# Mutating a minibinder against a polymer-forming cytoskeletal protein

The target was the polymer-forming cytoskeletal protein from a Deltaproteobacteria bacterium.

Target sequence: MADTKPTNGAWQDVRVSLGPDAEVTGKLSFATPTRIEGKLKGELRASDLLIIGAQAVVQANVHAEKLIVLGEVRGQVEGASRVEICAGGRLFGDIETKCLVVQEGATFEGRSRMGGELGVAAELPEPPEPRLTV

Starting binder sequence: SGPIEVEIEFDPNTDSVPPLDFFDDGKRIARVRIDLGNLDDIEVEKPDGVKVDVDVDGNRVKIKVN

A model of the two together, with the target as the first chain:
């Protein structure tokens, strides 16, 4: 029963991986699609896709163009055009993104801001409530 | 596809870095290990035809894989 692959990002074409035994503190910056499987603390910047793998524990402020969470993130997420918290994924902190998807079985504890007061508004048809796809 | 570029600035208390793996089409094409306590000990595992450049400046590391 491994046919749920298209939605959780596990099969995305990543160019860099930090393995599950990694434990890094610092500022990490990636310019290509990247998957994190280990433990990180500090700051994490990605100019493209960033996937937080199911075994990963990230205690960091995250600036990523597109973020997919299969594991655990504790911290703020900013600058993203899209954040997806997949089934089993856990995010504790505030999210600033243009689009937030929280799958059934995901955990999100915090606040989200979408298209808010951060200046240049992308004029979306504004739903007053977050959209959840369960 | 094109070259892979990574930049990491480690916390000053970091002595070593776990391996970073680099992929092309789902296949690992390089593994880089860096010992920040001994910058002459940068270990690179790669097949022939893959070029890896590692530039270390203090606690900053830039890696380019072609």
């Amino acid at each position: 029963m491994a046919d749920t692959k298209p939605t959780n990002g596990a099969w995305q074409d990543v160019r860099v991986s930090l393995g599950p035994d990694a434990e890094v503190t610092g500022k990490l910056s990636f310019a290509t699609p990247t998957r994190i499987e280990g433990k990180l603390k500090g700051e994490l910047r990605a100019s493209d896709l960033l996937i937080i793998g199911a075994q990963a524990v990230v205690q960091a402020n995250v600036h990523a163009e597109k973020l997919i969470v299969l594991g655990e993130v504790r911290g703020q997420v900013e600058g993203a055009s899209r954040v997806e918290i997949c089934a089993g994924g856990r995010l504790f902190g505030d999210i600033e993104t243009k689009c937030l998807v929280v799958q059934e079985g995901a955990t999100f504890e915090g606040r989200s801001r979408m298209g808010g007061e951060l200046g240049v508004a992308a004029e979306l048809p504004e739903p007053p409530e977050p959209r959840l796809t369960v | 596809s094109g070259p892979i570029e990574v930049e990491i600035e480690f916390d000053p208390n970091t002595d070593s870095v776990p391996p970073l793996d680099f992929f092309d089409d789902g296949k690992r094409i390089a593994r880089v290990r860096i010992d920040l306590g001994n910058l002459d000990d940068i270990e690179v595992e790669k097949p022939d035809g893959v070029k890896v450049d590692v530039d270390v400046d203090g606690n900053r590391v830039k890696i380019k894989v072609n």

All structures and changes in binding described here were computed rather than measured.

## 1. L20N and D24Y

The binder carrying L20N and D24Y matched the starting design in predicted binding. On its second strand, L20 had rested against target L18, whereas N20 met target A22 and hydrogen-bonded to the backbone of E23. Binder D24 had only grazed target R15, but Y24 lay against it and formed a hydrogen bond. A loss may have offset a gain, though neither mutation was tested alone. Neither was kept.

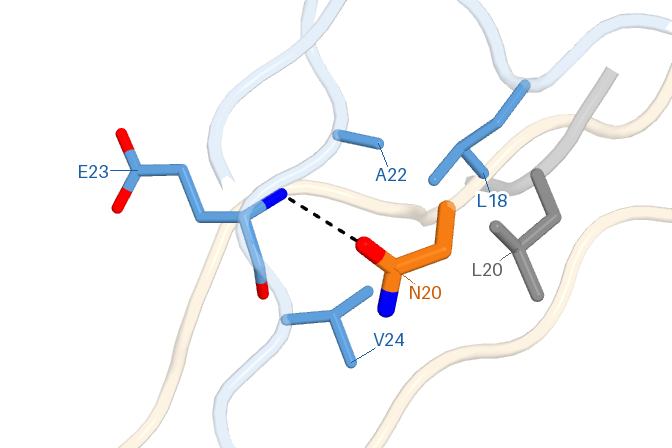
L20N near target L18, A22 and E23, with the old binder laid onto the new pose, the old side chain gray, the new one orange and target residues blue. The close-ups each come from a single predicted structure, whose polar contacts are dashed; the text goes by what most predictions agree on, which may be fewer bonds.

## 2. D11E

With D11E in place, predicted binding stayed about level. Both residues at this loop position touched target T25 and shared a backbone hydrogen bond with it. Lengthening the acidic side chain apparently added little, and D11 stayed.

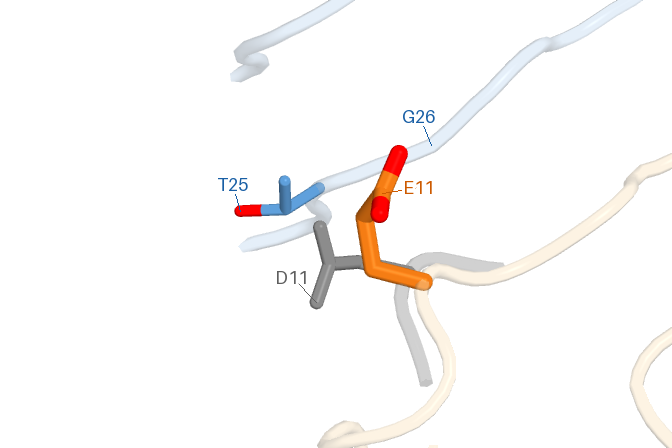
D11E beside target T25 and G26.

## 3. I4Y

The modelled interaction of the I4Y variant lost strength against the starting design. On the binder's first strand, I4 had leaned on target R15, whose long side chain offers some nonpolar surface. The variant could not be placed reliably, so a poor fit for the larger ring was only a possible explanation. I4 was retained.

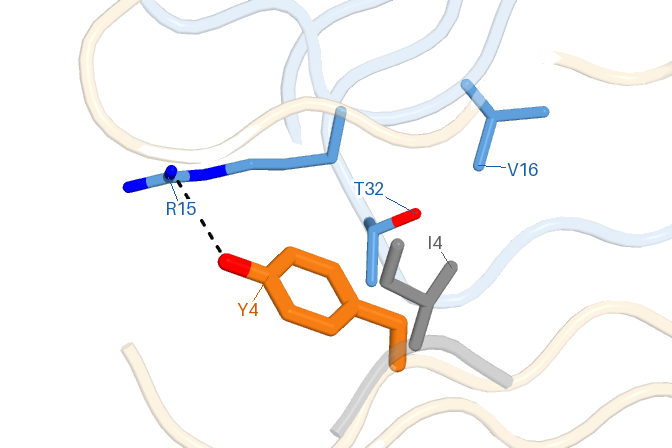
I4Y with target R15, V16 and T32.

## 4. E7P

The E7P mutant roughly preserved predicted binding. Proline kept this first-strand position's backbone hydrogen bond with target S29 and also nestled against that residue. Proline lacks an amide hydrogen, but its carbonyl can still accept a bond, which may explain the tolerance. The mutation was not adopted.

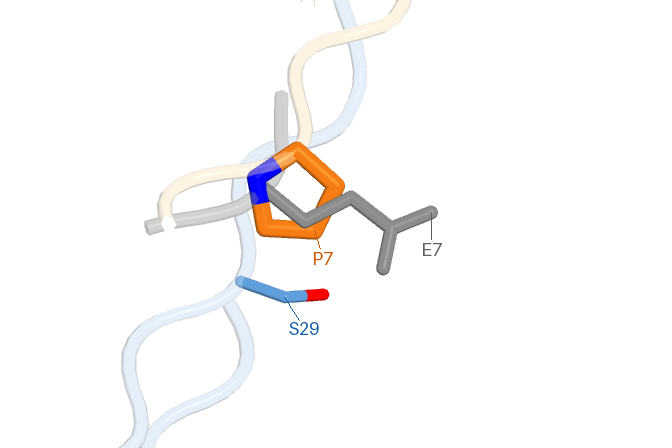
E7P beside target S29.

## 5. E5M and F22S

Swapped into the starting design, E5M and F22S impaired predicted binding. First-strand E5 had hardly reached target A31, while second-strand F22 had covered target V16. Trading that ring for a small polar group plausibly removed hydrophobic contact, but the variant had no dependable pose and neither mutation was isolated. Both were dropped.

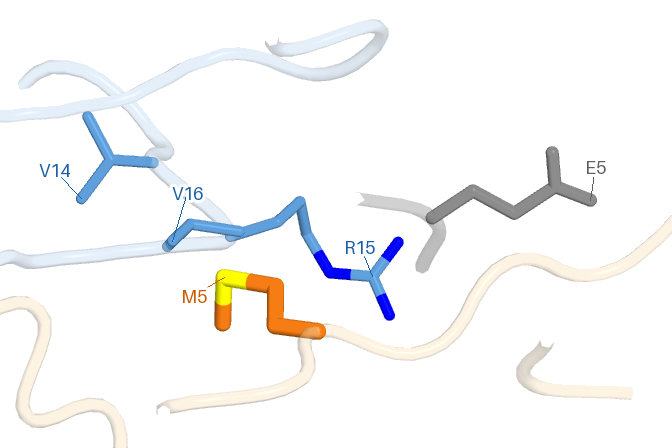
E5M, with the variant laid onto the earlier design's pose and target V14, R15 and V16 drawn.

## 6. V6Y

Carrying V6Y, the binder was predicted to bind about as well as the starting design. First-strand V6 had sat against target V16 and F30. Tyrosine touched target V16 and T32 and hydrogen-bonded to T34. The pose also shifted, with binder E9 pairing with target S29 instead of K27. The ring seemed to be accommodated by rearrangement without net gain, and V6 stayed.

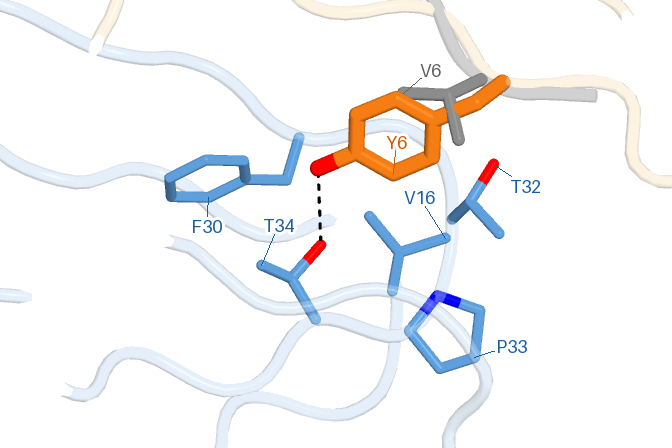
V6Y near target V16, F30, T32 and T34, with the old binder laid onto the new pose.

## 7. T14S and K27R

With T14S and K27R in the binder, predicted binding rose. Loop residue T14 had only brushed target T25, whereas S14 hydrogen-bonded to its backbone. Binder position 27, on the third strand, made no steady target contact before or after. The new bond offered a possible explanation, but the two effects were not separated. Both mutations were carried forward in the best design so far.

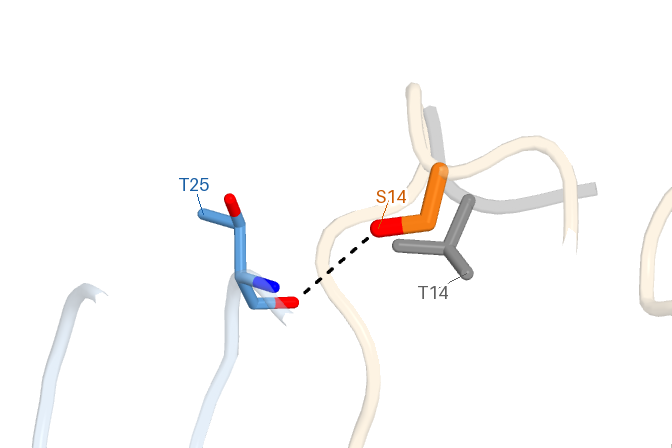
T14S beside target T25.

## 8. I8V and F10R

The variant with I8V and F10R made a weaker predicted interaction than the best design so far. On the first strand, I8 had contacted target L28, and F10 had lightly touched target T25 and G26. Valine offers less hydrophobic surface and arginine adds charge, so either could have hurt. No reliable pose emerged to distinguish them, and both were discarded.

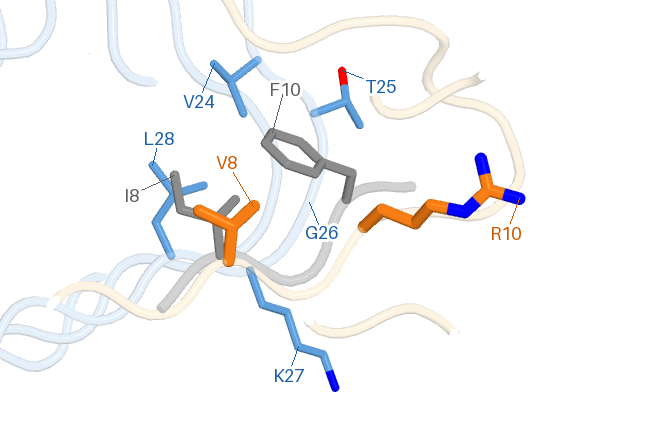
I8V and F10R along target V24 through L28.

## 9. P18V

The P18V mutant showed greatly enhanced predicted binding. On the second strand, P18 had contacted target L18 and A22. V18 instead met target V24, and binder P19 gained contact with target A22, although binder S14 lost its hydrogen bond to target T25. Valine favors extended strands and restores an amide hydrogen, which may have helped the strand settle against this hydrophobic patch. This became the best design so far.

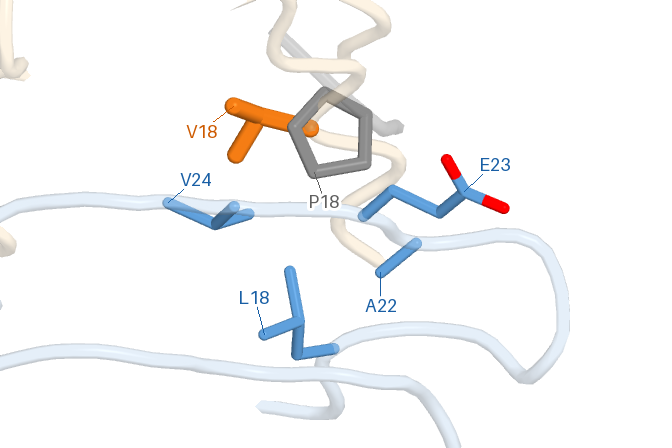
P18V among target L18, A22, E23 and V24.

## 10. E7V and I8W

Introduced into the best design so far, E7V and I8W severely impaired predicted binding. Binder position 7 kept its backbone bond with target S29, and position 8 still touched target L28, so the contacts did not explain the drop. Tryptophan's bulk was a reasonable suspect, since position 7 had tolerated proline, but it was not tested alone. Neither mutation was kept.

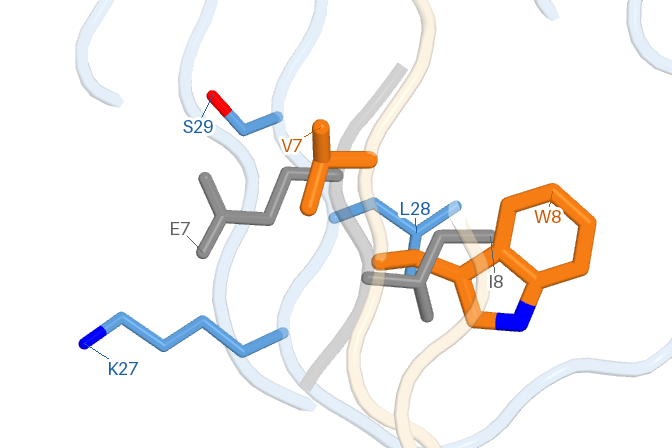
E7V and I8W beside target K27, L28 and S29.

## 11. V6W

The binder carrying V6W underperformed the best design so far in predicted binding. Like valine, tryptophan contacted target V16 and F30, and new contacts appeared elsewhere, including binder I8 with target V24. These did not account for the loss. Together with V6Y, the result suggested that extra bulk bought nothing here. V6 remained.

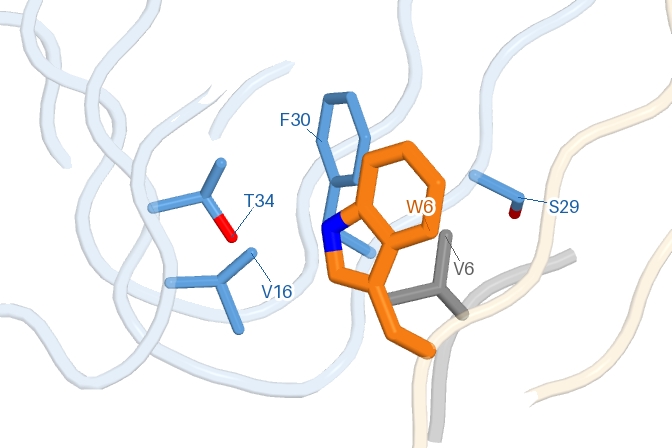
V6W with target V16, S29, F30 and T34.

## 12. L20K

With L20K in place, predicted binding fell sharply. Lysine still reached target L18 from the second strand, as leucine had, but brought a charge to a hydrophobic contact. Shedding water from that charged group was probably costly, and the mutation was rejected.

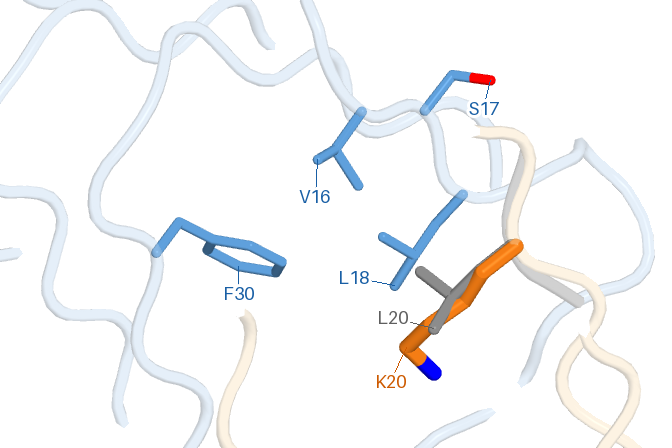
L20K near target V16, S17, L18 and F30.

## 13. S1G and F23P

The modelled interaction of the S1G and F23P variant lost strength against the best design so far. The binder's terminal S1 had hydrogen-bonded to target R15, which glycine scarcely touched. Second-strand F23 had lain across target V14, R15 and S17 and paired with the R15 backbone. Proline, unable to donate a backbone hydrogen bond, made only glancing contacts. Either loss could have mattered, and both mutations were dropped.

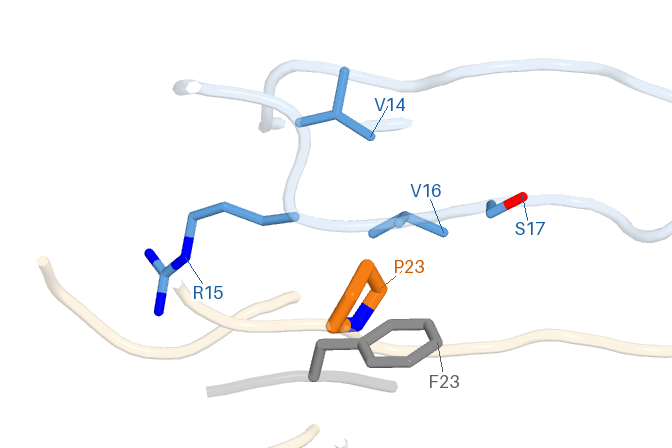
F23P beside target V14 through S17.

## 14. L20D

In the L20D mutant, predicted binding was diminished. Aspartate kept leucine's contact with target L18, as lysine had. With both charges faring poorly, this site appeared to disfavor charge of either sign, whereas neutral asparagine had been tolerated alongside D24Y. L20 stayed.

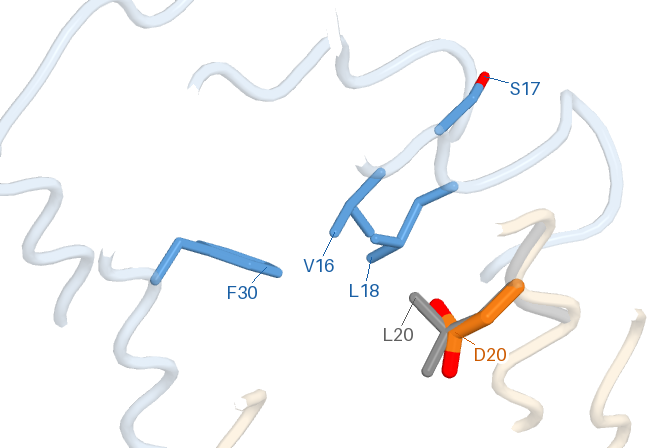
L20D near target V16, S17, L18 and F30.

## 15. P19V

Swapped into the best design so far, P19V boosted predicted binding. Valine kept the backbone bond with target G19 but gave up proline's close contacts with target G19, D21 and A22. Meanwhile, binder V18 gained contact with target L18 and A22, and binder S16 with target E23. The benefit may therefore have come from better seating of the second strand and adjoining loop. P19V was carried forward.

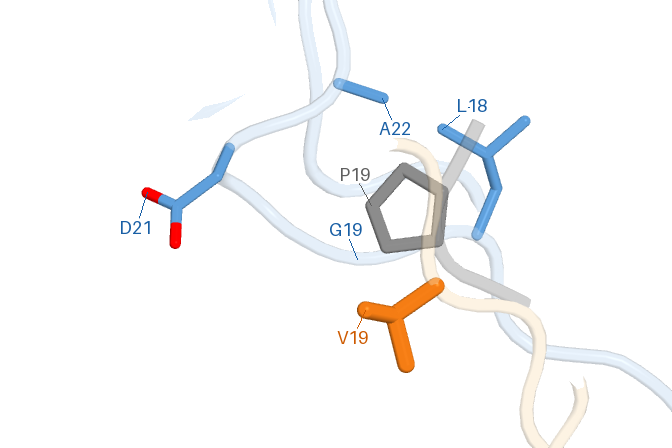
P19V with target L18, G19, D21 and A22.

## 16. F23Y

The binder carrying F23Y roughly equalled the best design so far in predicted binding. Tyrosine still lay against target R15 and paired with its backbone, but lost another hydrogen bond to R15 and the contact with target S17. Either aromatic ring seemed adequate, and F23 was retained.

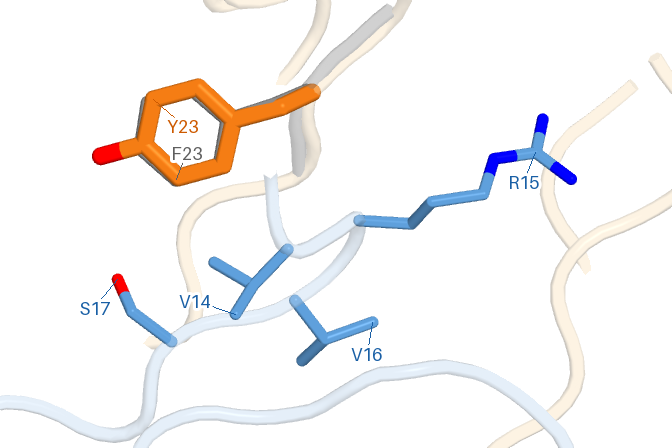
F23Y beside target V14 through S17.

## 17. E7I and S14M

With E7I and S14M in place, predicted binding held about steady. First-strand I7 kept glutamate's backbone bond with target S29. In the loop, S14 had only skimmed target T25, while M14 rested against target V24 and T25. The added contact brought the pair no clear advantage, and neither mutation was kept.

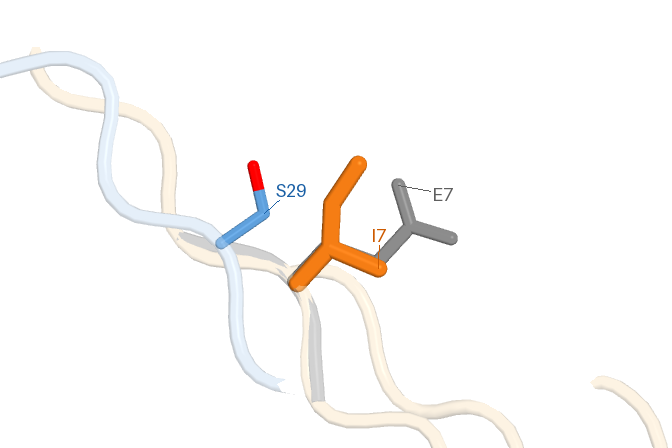
E7I beside target S29.

## The resulting design

The best design overall carried T14S, K27R, P18V and P19V, and was predicted to bind far better than the start.

Final binder sequence: SGPIEVEIEFDPNSDSVVVLDFFDDGRRIARVRIDLGNLDDIEVEKPDGVKVDVDVDGNRVKIKVN

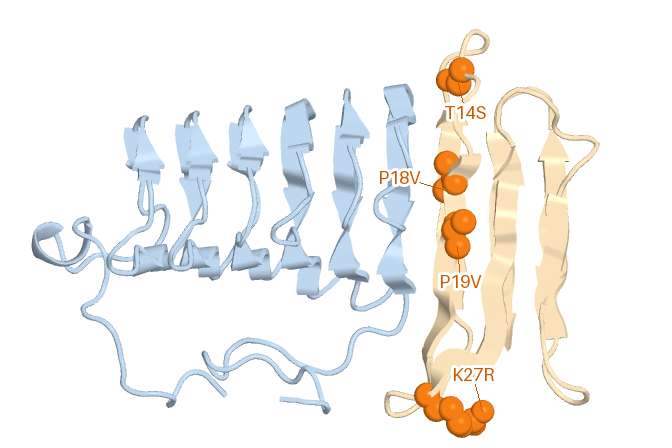
The final complex, with the target pale blue, the binder pale orange and side chains that differ from the start as orange spheres.

## What this target wants from a binder

The predictions favored two binder strands pairing with the target's backbone. Binder positions 5, 7, 9 and the adjoining 11 bonded to target A31, S29, K27 and T25, while positions 19, 21 and 23 bonded to target G19, S17 and R15. Valine was preferred over proline at binder position 19 and especially at 18, where it met target L18 and A22. Binder S14 and R27 were favored as a pair.

The favored side chains along the interface were largely hydrophobic. Aliphatic residues suited binder position 4 against target R15 and T32, position 6 against V16 and F30, position 8 against L28, and position 20 against L18. Aromatic rings suited binder position 22 against target V16 and position 23 against R15. Binder positions 7, 11 and 14 allowed some variation.

The predictions argued against charge at binder position 20, tyrosine at 4 and tryptophan at 6. Less certainly, because these mutations came in pairs, they also discouraged resizing I8, placing arginine at 10, and removing the rings at 22 or 23.